User: The target is an acyl carrier protein from Planctomycetota.

Target sequence: MPSRDEIFEKVKSALVDALGVDEEDVAPAATMVGDLGAESIDFLDIVFRLEKAFGIKISRGELFPEDVLSSTEFVTNGKVNAAGIAALKARMPFADLAKFEANPGVQNFANTLTVEDMVRYVQSKLAT

Starting binder: QSLPELHRKLKRNYWELPEERKGEFLKLVREYKRGLPNARGNPEEALAVFERFLTKFDQFMAQVEREEREARQ

Model: All structures and outcomes here are computed, not measured, with each design judged at its predicted interface.

User: In the binder's second helix, Glu19 forms a salt bridge with target Lys57 but lies near Glu51, while Arg30 pairs with target Asp45 near Arg49. Do E19I and R30F give better affinity?

Model: No, poorer predicted affinity. Ile19 finds no steady partner, Phe30 only rests against Asp45, and binder Trp15 loses target Ile58. The lost salt bridges probably outweigh any relief from like-charge repulsion. The starting binder remains the parent sequence.

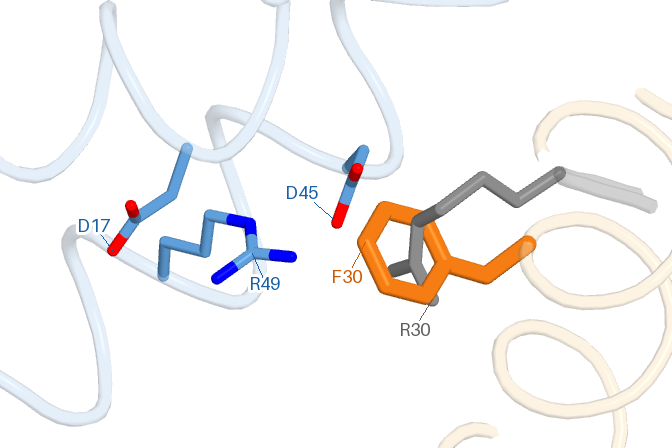
R30F near target Asp17, Asp45 and Arg49, with the old side chain gray, the new one orange and target residues blue. These views use one predicted model apiece and draw its polar contacts as dashes; the text goes by what most predictions agree on, which may be fewer bonds.

User: Tell me whether L10H, E19T, L26A and K33R affect binding. Binder Leu10 touches target Ile41, Leu26 lies against Leu44, Asp45 and Phe48, and Lys33 touches Ile41 while pairing with Glu39 and Asp42.

Model: They seem to: predicted binding weakens, and the binder shifts. His10 has no stable contact, and Ala26 keeps only Phe48. Thr19 meets target Phe48 and Lys52 and hydrogen-bonds to Glu51, while Arg33 engages Asp42 and the backbone of target Leu19. These polar contacts may be poor compensation for the leucines' hydrophobic packing.

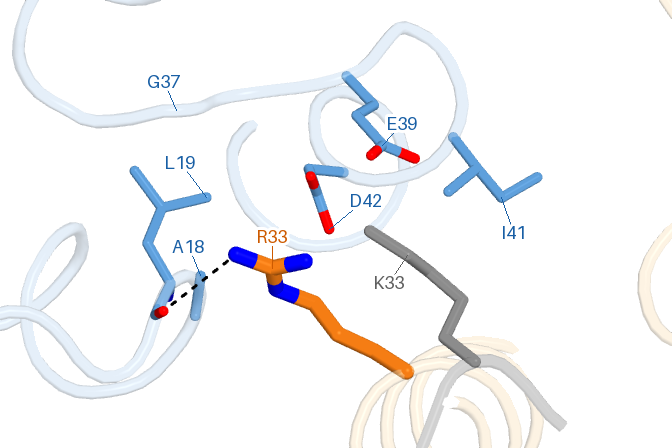
K33R with target Leu19, Glu39, Ile41 and Asp42.

User: Trp15, in the binder's first helix, covers target Leu44, Val47, Ile58, Ser59 and Arg60. Might W15D with E19D make a weaker binder?

Model: Not weaker, just about equivalent in the predictions. Asp15 forms a salt bridge with Arg60, and the shortened Asp19 loses Lys57 but also leaves Glu51. Better charge pairing may offset the missing ring. The parent sequence stays.

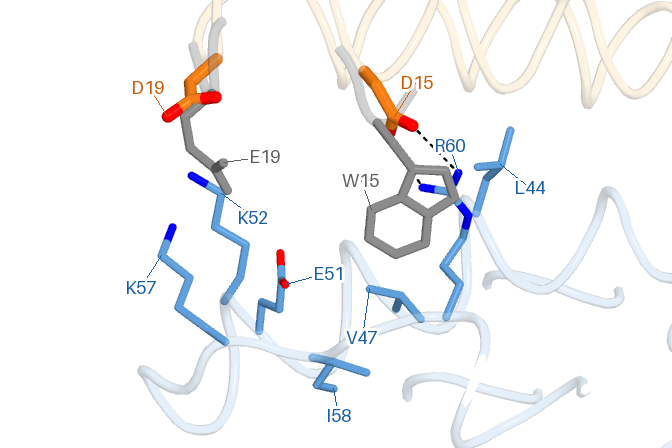
W15D and E19D with target Leu44, Glu51, Lys57 and Arg60.

User: Binder Lys11 hydrogen-bonds to target Ser40, touches Ile41 and Leu44, and pairs with Glu66. Is K11R with K33R an upgrade?

Model: No, more of a predicted sidegrade, and it isn't kept. Arg11 retains Leu44 and the Glu66 salt bridge, while Arg33 holds only Asp42. Preserving the positive charges seems to cushion the loss of other contacts.

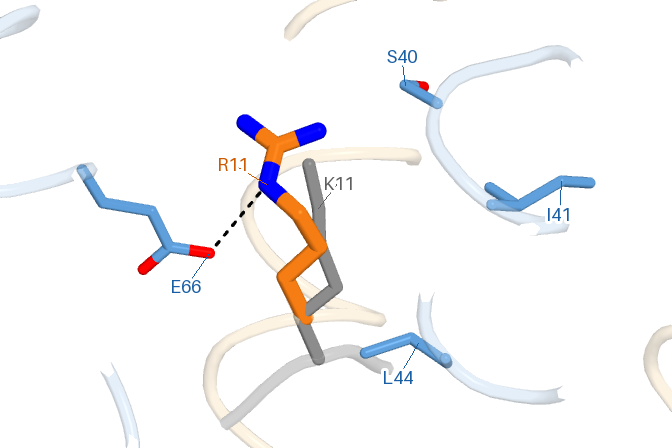
K11R with target Ser40, Ile41, Leu44 and Glu66.

User: Binder Tyr14 touches target Leu44, as Trp15 and Leu26 do, and Leu10 touches Ile41. Do L10M, Y14L, W15F and L26F improve affinity?

Model: No, the expected affinity is far poorer. No reliable docking emerges, so there are no new contacts to explain it. These residues are all hydrophobic, which suggests that shape matters here too.

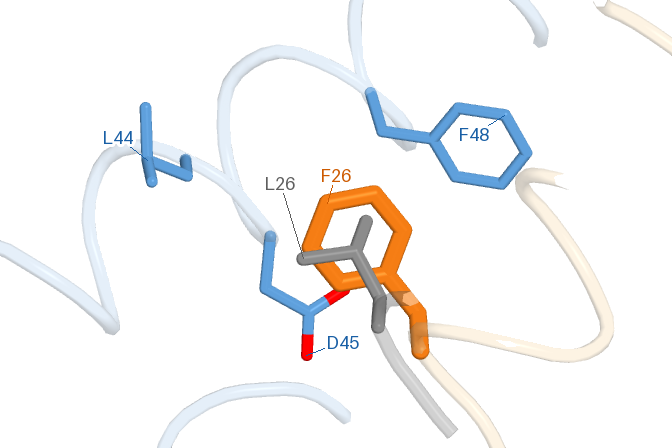
L26F with target Leu44, Asp45 and Phe48.

User: Do L10I, V29L, E45K and T55V affect binding? Binder Leu10 rests on target Ile41 and Val29 grazes it, while Glu45 and Thr55, in the binder's third helix, have no steady target contact.

Model: They seem to: predicted binding improves, and this candidate becomes the parent sequence. Ile10 brushes Leu44, Leu29 brushes Ile41 and Leu44, and Lys45 and Val55 stay off the interface. Binder Lys11 loses Leu44, and Lys33 loses Glu39. A subtly better hydrophobic fit is possible, but the contacts don't explain the gain or single out a substitution.

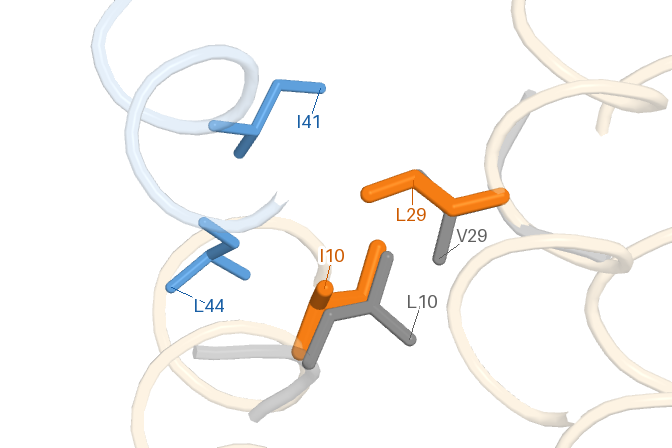
L10I and V29L with target Ile41 and Leu44.

User: Binder Lys22 lies against target Phe48, and Arg30 still pairs with Asp45. I wonder whether K22V and R30Y weaken binding.

Model: Yes, the modelled binder is much weaker. It settles into a different position, with Val22 on target Arg60 and Tyr30 on Phe48 and Arg49, while binder Trp15 leaves Leu44, Val47 and Ser59. The Asp45 salt bridge and the lysine's long reach to Phe48 may help hold the second helix in place.

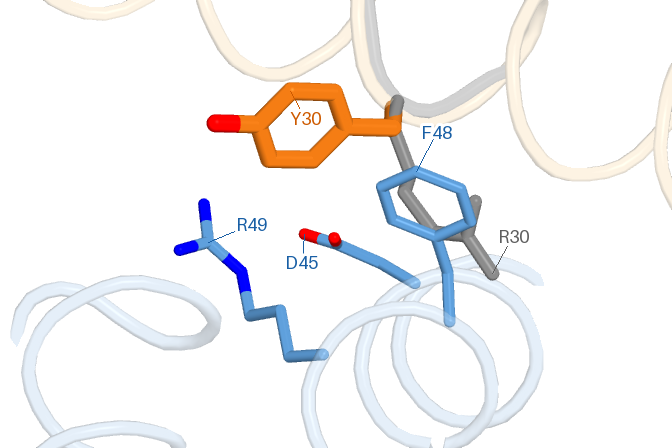
R30Y with target Asp45, Phe48 and Arg49, the old binder overlaid on the new pose.

User: Is Y14F with E19K an upgrade? Binder Tyr14 sits on target Leu44, and Glu19 lies between Glu51 and Lys57.

Model: No, a predicted downgrade. Phe14 keeps Leu44, but Lys19 finds no lasting partner, not even Glu51. Reversing the charge near Lys57 could be costly, as could removing the tyrosine's hydroxyl, and this pair can't separate the two.

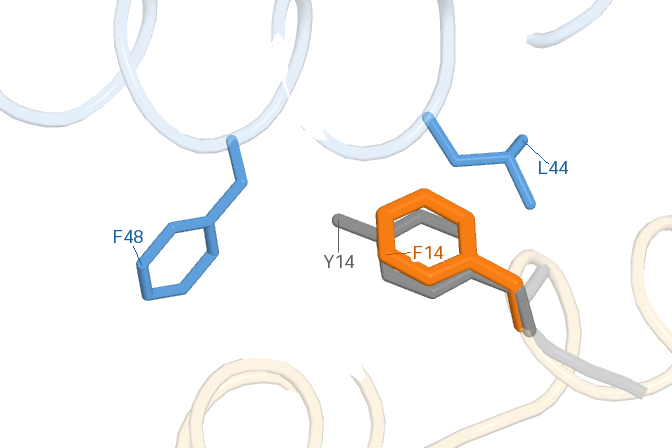
Y14F with target Leu44 and Phe48.

User: Binder Tyr14, Lys22 and Leu26 cover target Leu44 and Phe48, with Leu29 at the edge by Ile41. Do Y14L, K22H, L26W and L29V give better affinity than the parent sequence has?

Model: No, far poorer predicted affinity, with no trustworthy placement on the target. Tryptophan may be too bulky for the space Leu26 fills, though the other substitutions could also be responsible.

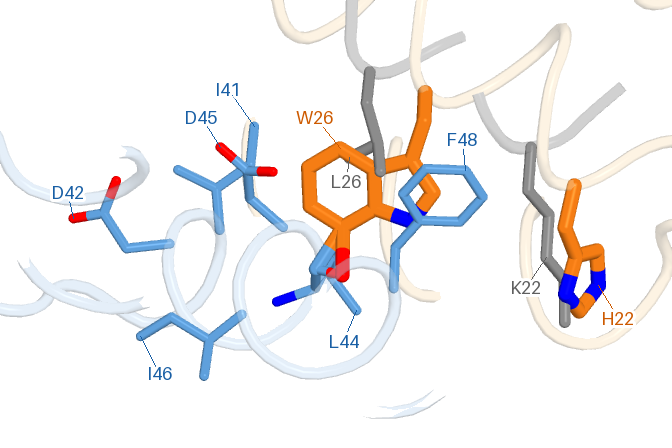
L26W and K22H with target Ile41, Leu44, Asp45 and Phe48.

User: Tell me what Y14R, K22R, L26G and R30Y do to binding. The original residues contact the target's Leu44, Asp45 and Phe48.

Model: Predicted binding weakens sharply, and the complex has no dependable arrangement. Glycine removes the leucine's packing and tends to loosen helices, while tyrosine can't form a salt bridge with Asp45. Either could contribute.

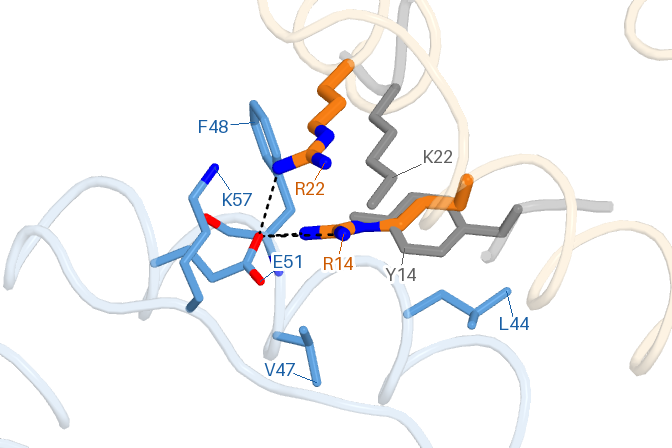
Y14R and K22R with target Leu44, Phe48, Glu51 and Lys57.

User: Binder Arg12 just grazes target Arg60, while Lys33 touches Ile41 and pairs with Asp42. Might R12M and K33S make this a weaker binder?

Model: Yes, weaker in the predictions. Met12 still only grazes Arg60, and Ser33 hardly reaches Asp42. The likelier cause is the short, neutral serine, which gives up the salt bridge in an acidic part of the target.

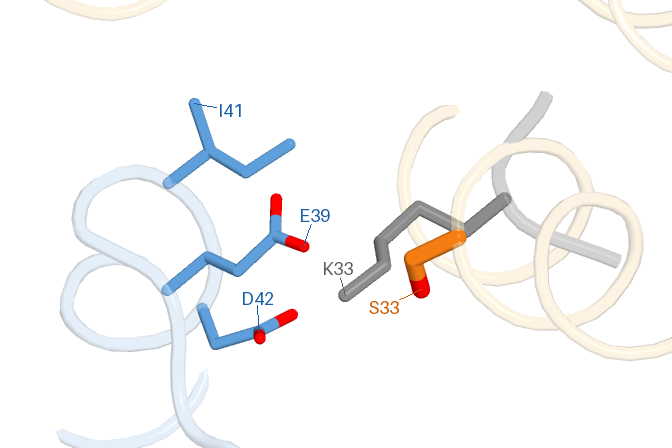
K33S with target Glu39, Ile41 and Asp42.

User: Is K22L with R30Q an upgrade, replacing the binder residues that meet target Phe48 and Asp45?

Model: No, a large predicted downgrade, without a credible bound structure. Leucine could in principle suit Phe48, and glutamine can hydrogen-bond, but both remove a positive charge facing an acidic target. That may be the cost.

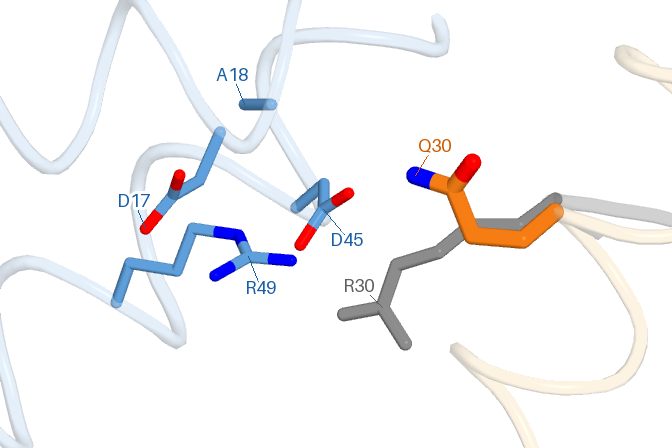
R30Q with target Asp17, Asp45 and Arg49, the variant overlaid on the earlier design's pose.

User: Binder His7, Leu29 and Lys33 surround target Ile41, and Glu19 pairs with Lys57. Do H7Q, E19K, L29P and K33A raise affinity?

Model: No, computed affinity is far poorer, and the binder's position is unresolved. Proline lacks the backbone hydrogen a helix needs, so Pro29 plausibly distorts the second helix. Alanine also can't pair with target Asp42.

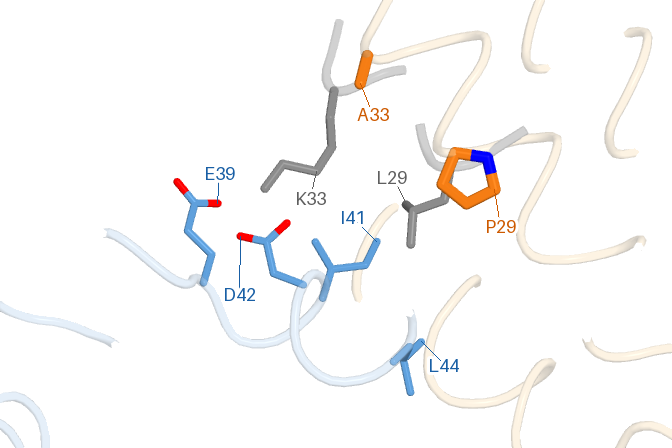
K33A and L29P with target Glu39, Ile41, Asp42 and Leu44.

User: In the parent sequence, Lys11 hydrogen-bonds to target Ser40 and touches Ile41, while binder Asp58 has no steady target contact. Do K11I and D58N affect binding?

Model: They seem to: predicted binding improves, making this the new parent sequence. Ile11 gives up the hydrogen bond but nestles against Ser40, Ile41, Leu44 and Glu66, and Asn58 stays off the interface. A branched hydrophobic side chain probably suits Ile41 and Leu44 better than lysine or arginine does, although Asn58 may contribute indirectly.

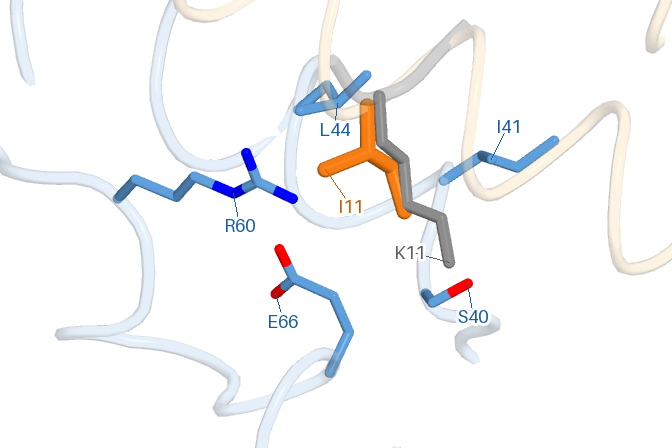
K11I with target Ser40, Ile41, Leu44 and Glu66.

User: Neither Gly35, in the binder's second helix, nor Phe57, in its third, steadily touches the target. I wonder whether G35E and F57I weaken binding.

Model: Not weaker; predicted to be stronger, in fact, so both are carried forward. Neither new residue holds a target contact, although binder Arg8 now touches target Ser70 and Lys33 leaves Ile41. Replacing glycine may steady the helix, but the contacts offer no clear explanation.

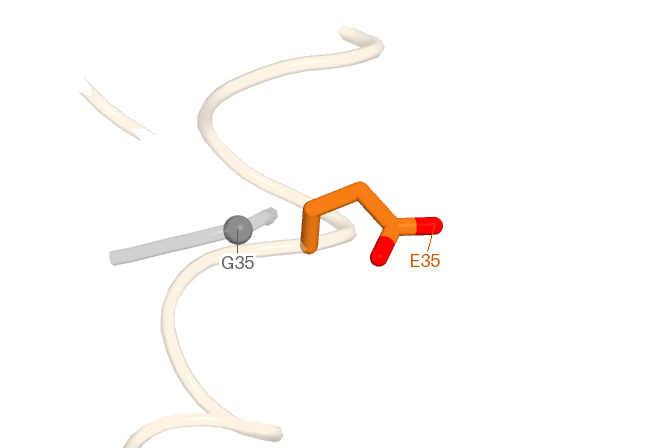
G35E, with no target residue close enough to be drawn.

User: Is Y14H with R30I an upgrade? Binder Tyr14 rests on target Leu44, and Arg30 lies against Asp45, forming a salt bridge.

Model: No, a large predicted downgrade. His14 keeps Leu44, but Ile30 only skims Asp45, and binder Leu26 loses Leu44. Binder Lys33 picks up a salt bridge to Asp45 and Leu29 gains Leu44, apparently without making up the loss. Like the earlier replacements at position 30, this suggests the arginine matters, though it never changes alone.

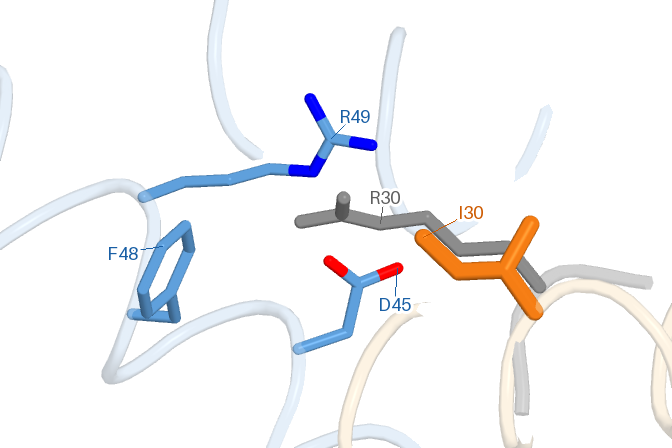
R30I with target Asp45, Phe48 and Arg49.

User: Binder Arg8 touches target Ser70, Tyr14 and Leu26 share Leu44, and Glu19 pairs with Lys57. Do R8Y, Y14F, E19I and L26F give better affinity?

Model: No, far poorer predicted affinity, and no convincing complex forms. As with the other aromatic replacements for Leu26, crowding is a possible cause, but the remaining substitutions prevent a firm answer.

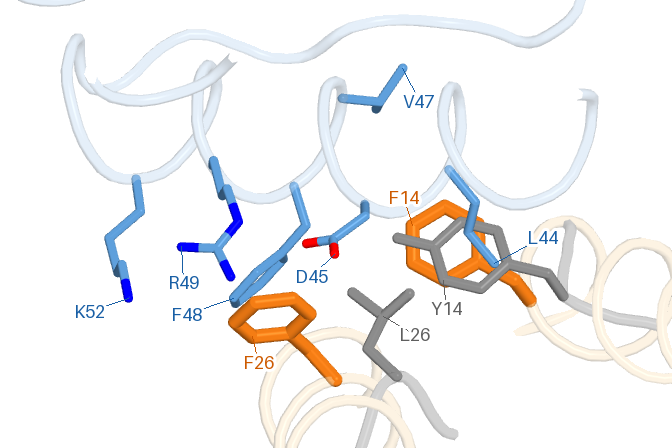
L26F and Y14F with target Leu44, Asp45, Val47 and Phe48.

User: Which design comes out best, and what does this target want?

Model: The best carries L10I, K11I, V29L, G35E, E45K, T55V, F57I and D58N. It is predicted to bind far better than the starting binder, with a confidently modelled interface.

Final sequence: QSLPELHRKIIRNYWELPEERKGEFLKLLREYKRELPNARGNPEKALAVFERFLVKINQFMAQVEREEREARQ

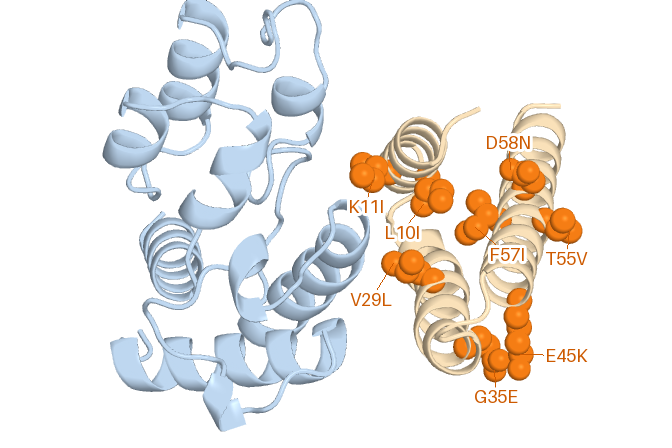
The final complex, with the target pale blue, the binder pale orange and side chains that differ from the start as orange spheres.

The predictions favor two binder helices covering the target's hydrophobic Ile41, Leu44 and Phe48. Aliphatic side chains suit binder positions 11, 26 and 29, supported by His7 on Ile41, Tyr14 on Leu44 and the long Lys22 on Phe48. Trp15 covers a broad neighboring patch, though an aspartate paired with target Arg60 is tolerated alongside E19D.

They also favor long, positive side chains facing the target's acids: binder Arg30 at Asp45, and Lys33 at Glu39 and Asp42. An acidic residue at binder position 19 fares best, and changes away from the interface can help too.

Most evidence comes from combined substitutions, but the predictions argue against neutral residues at binder positions 30 and 33, aromatic or tiny ones at 26, replacing Tyr14 or Lys22, and putting glycine or proline into the second helix.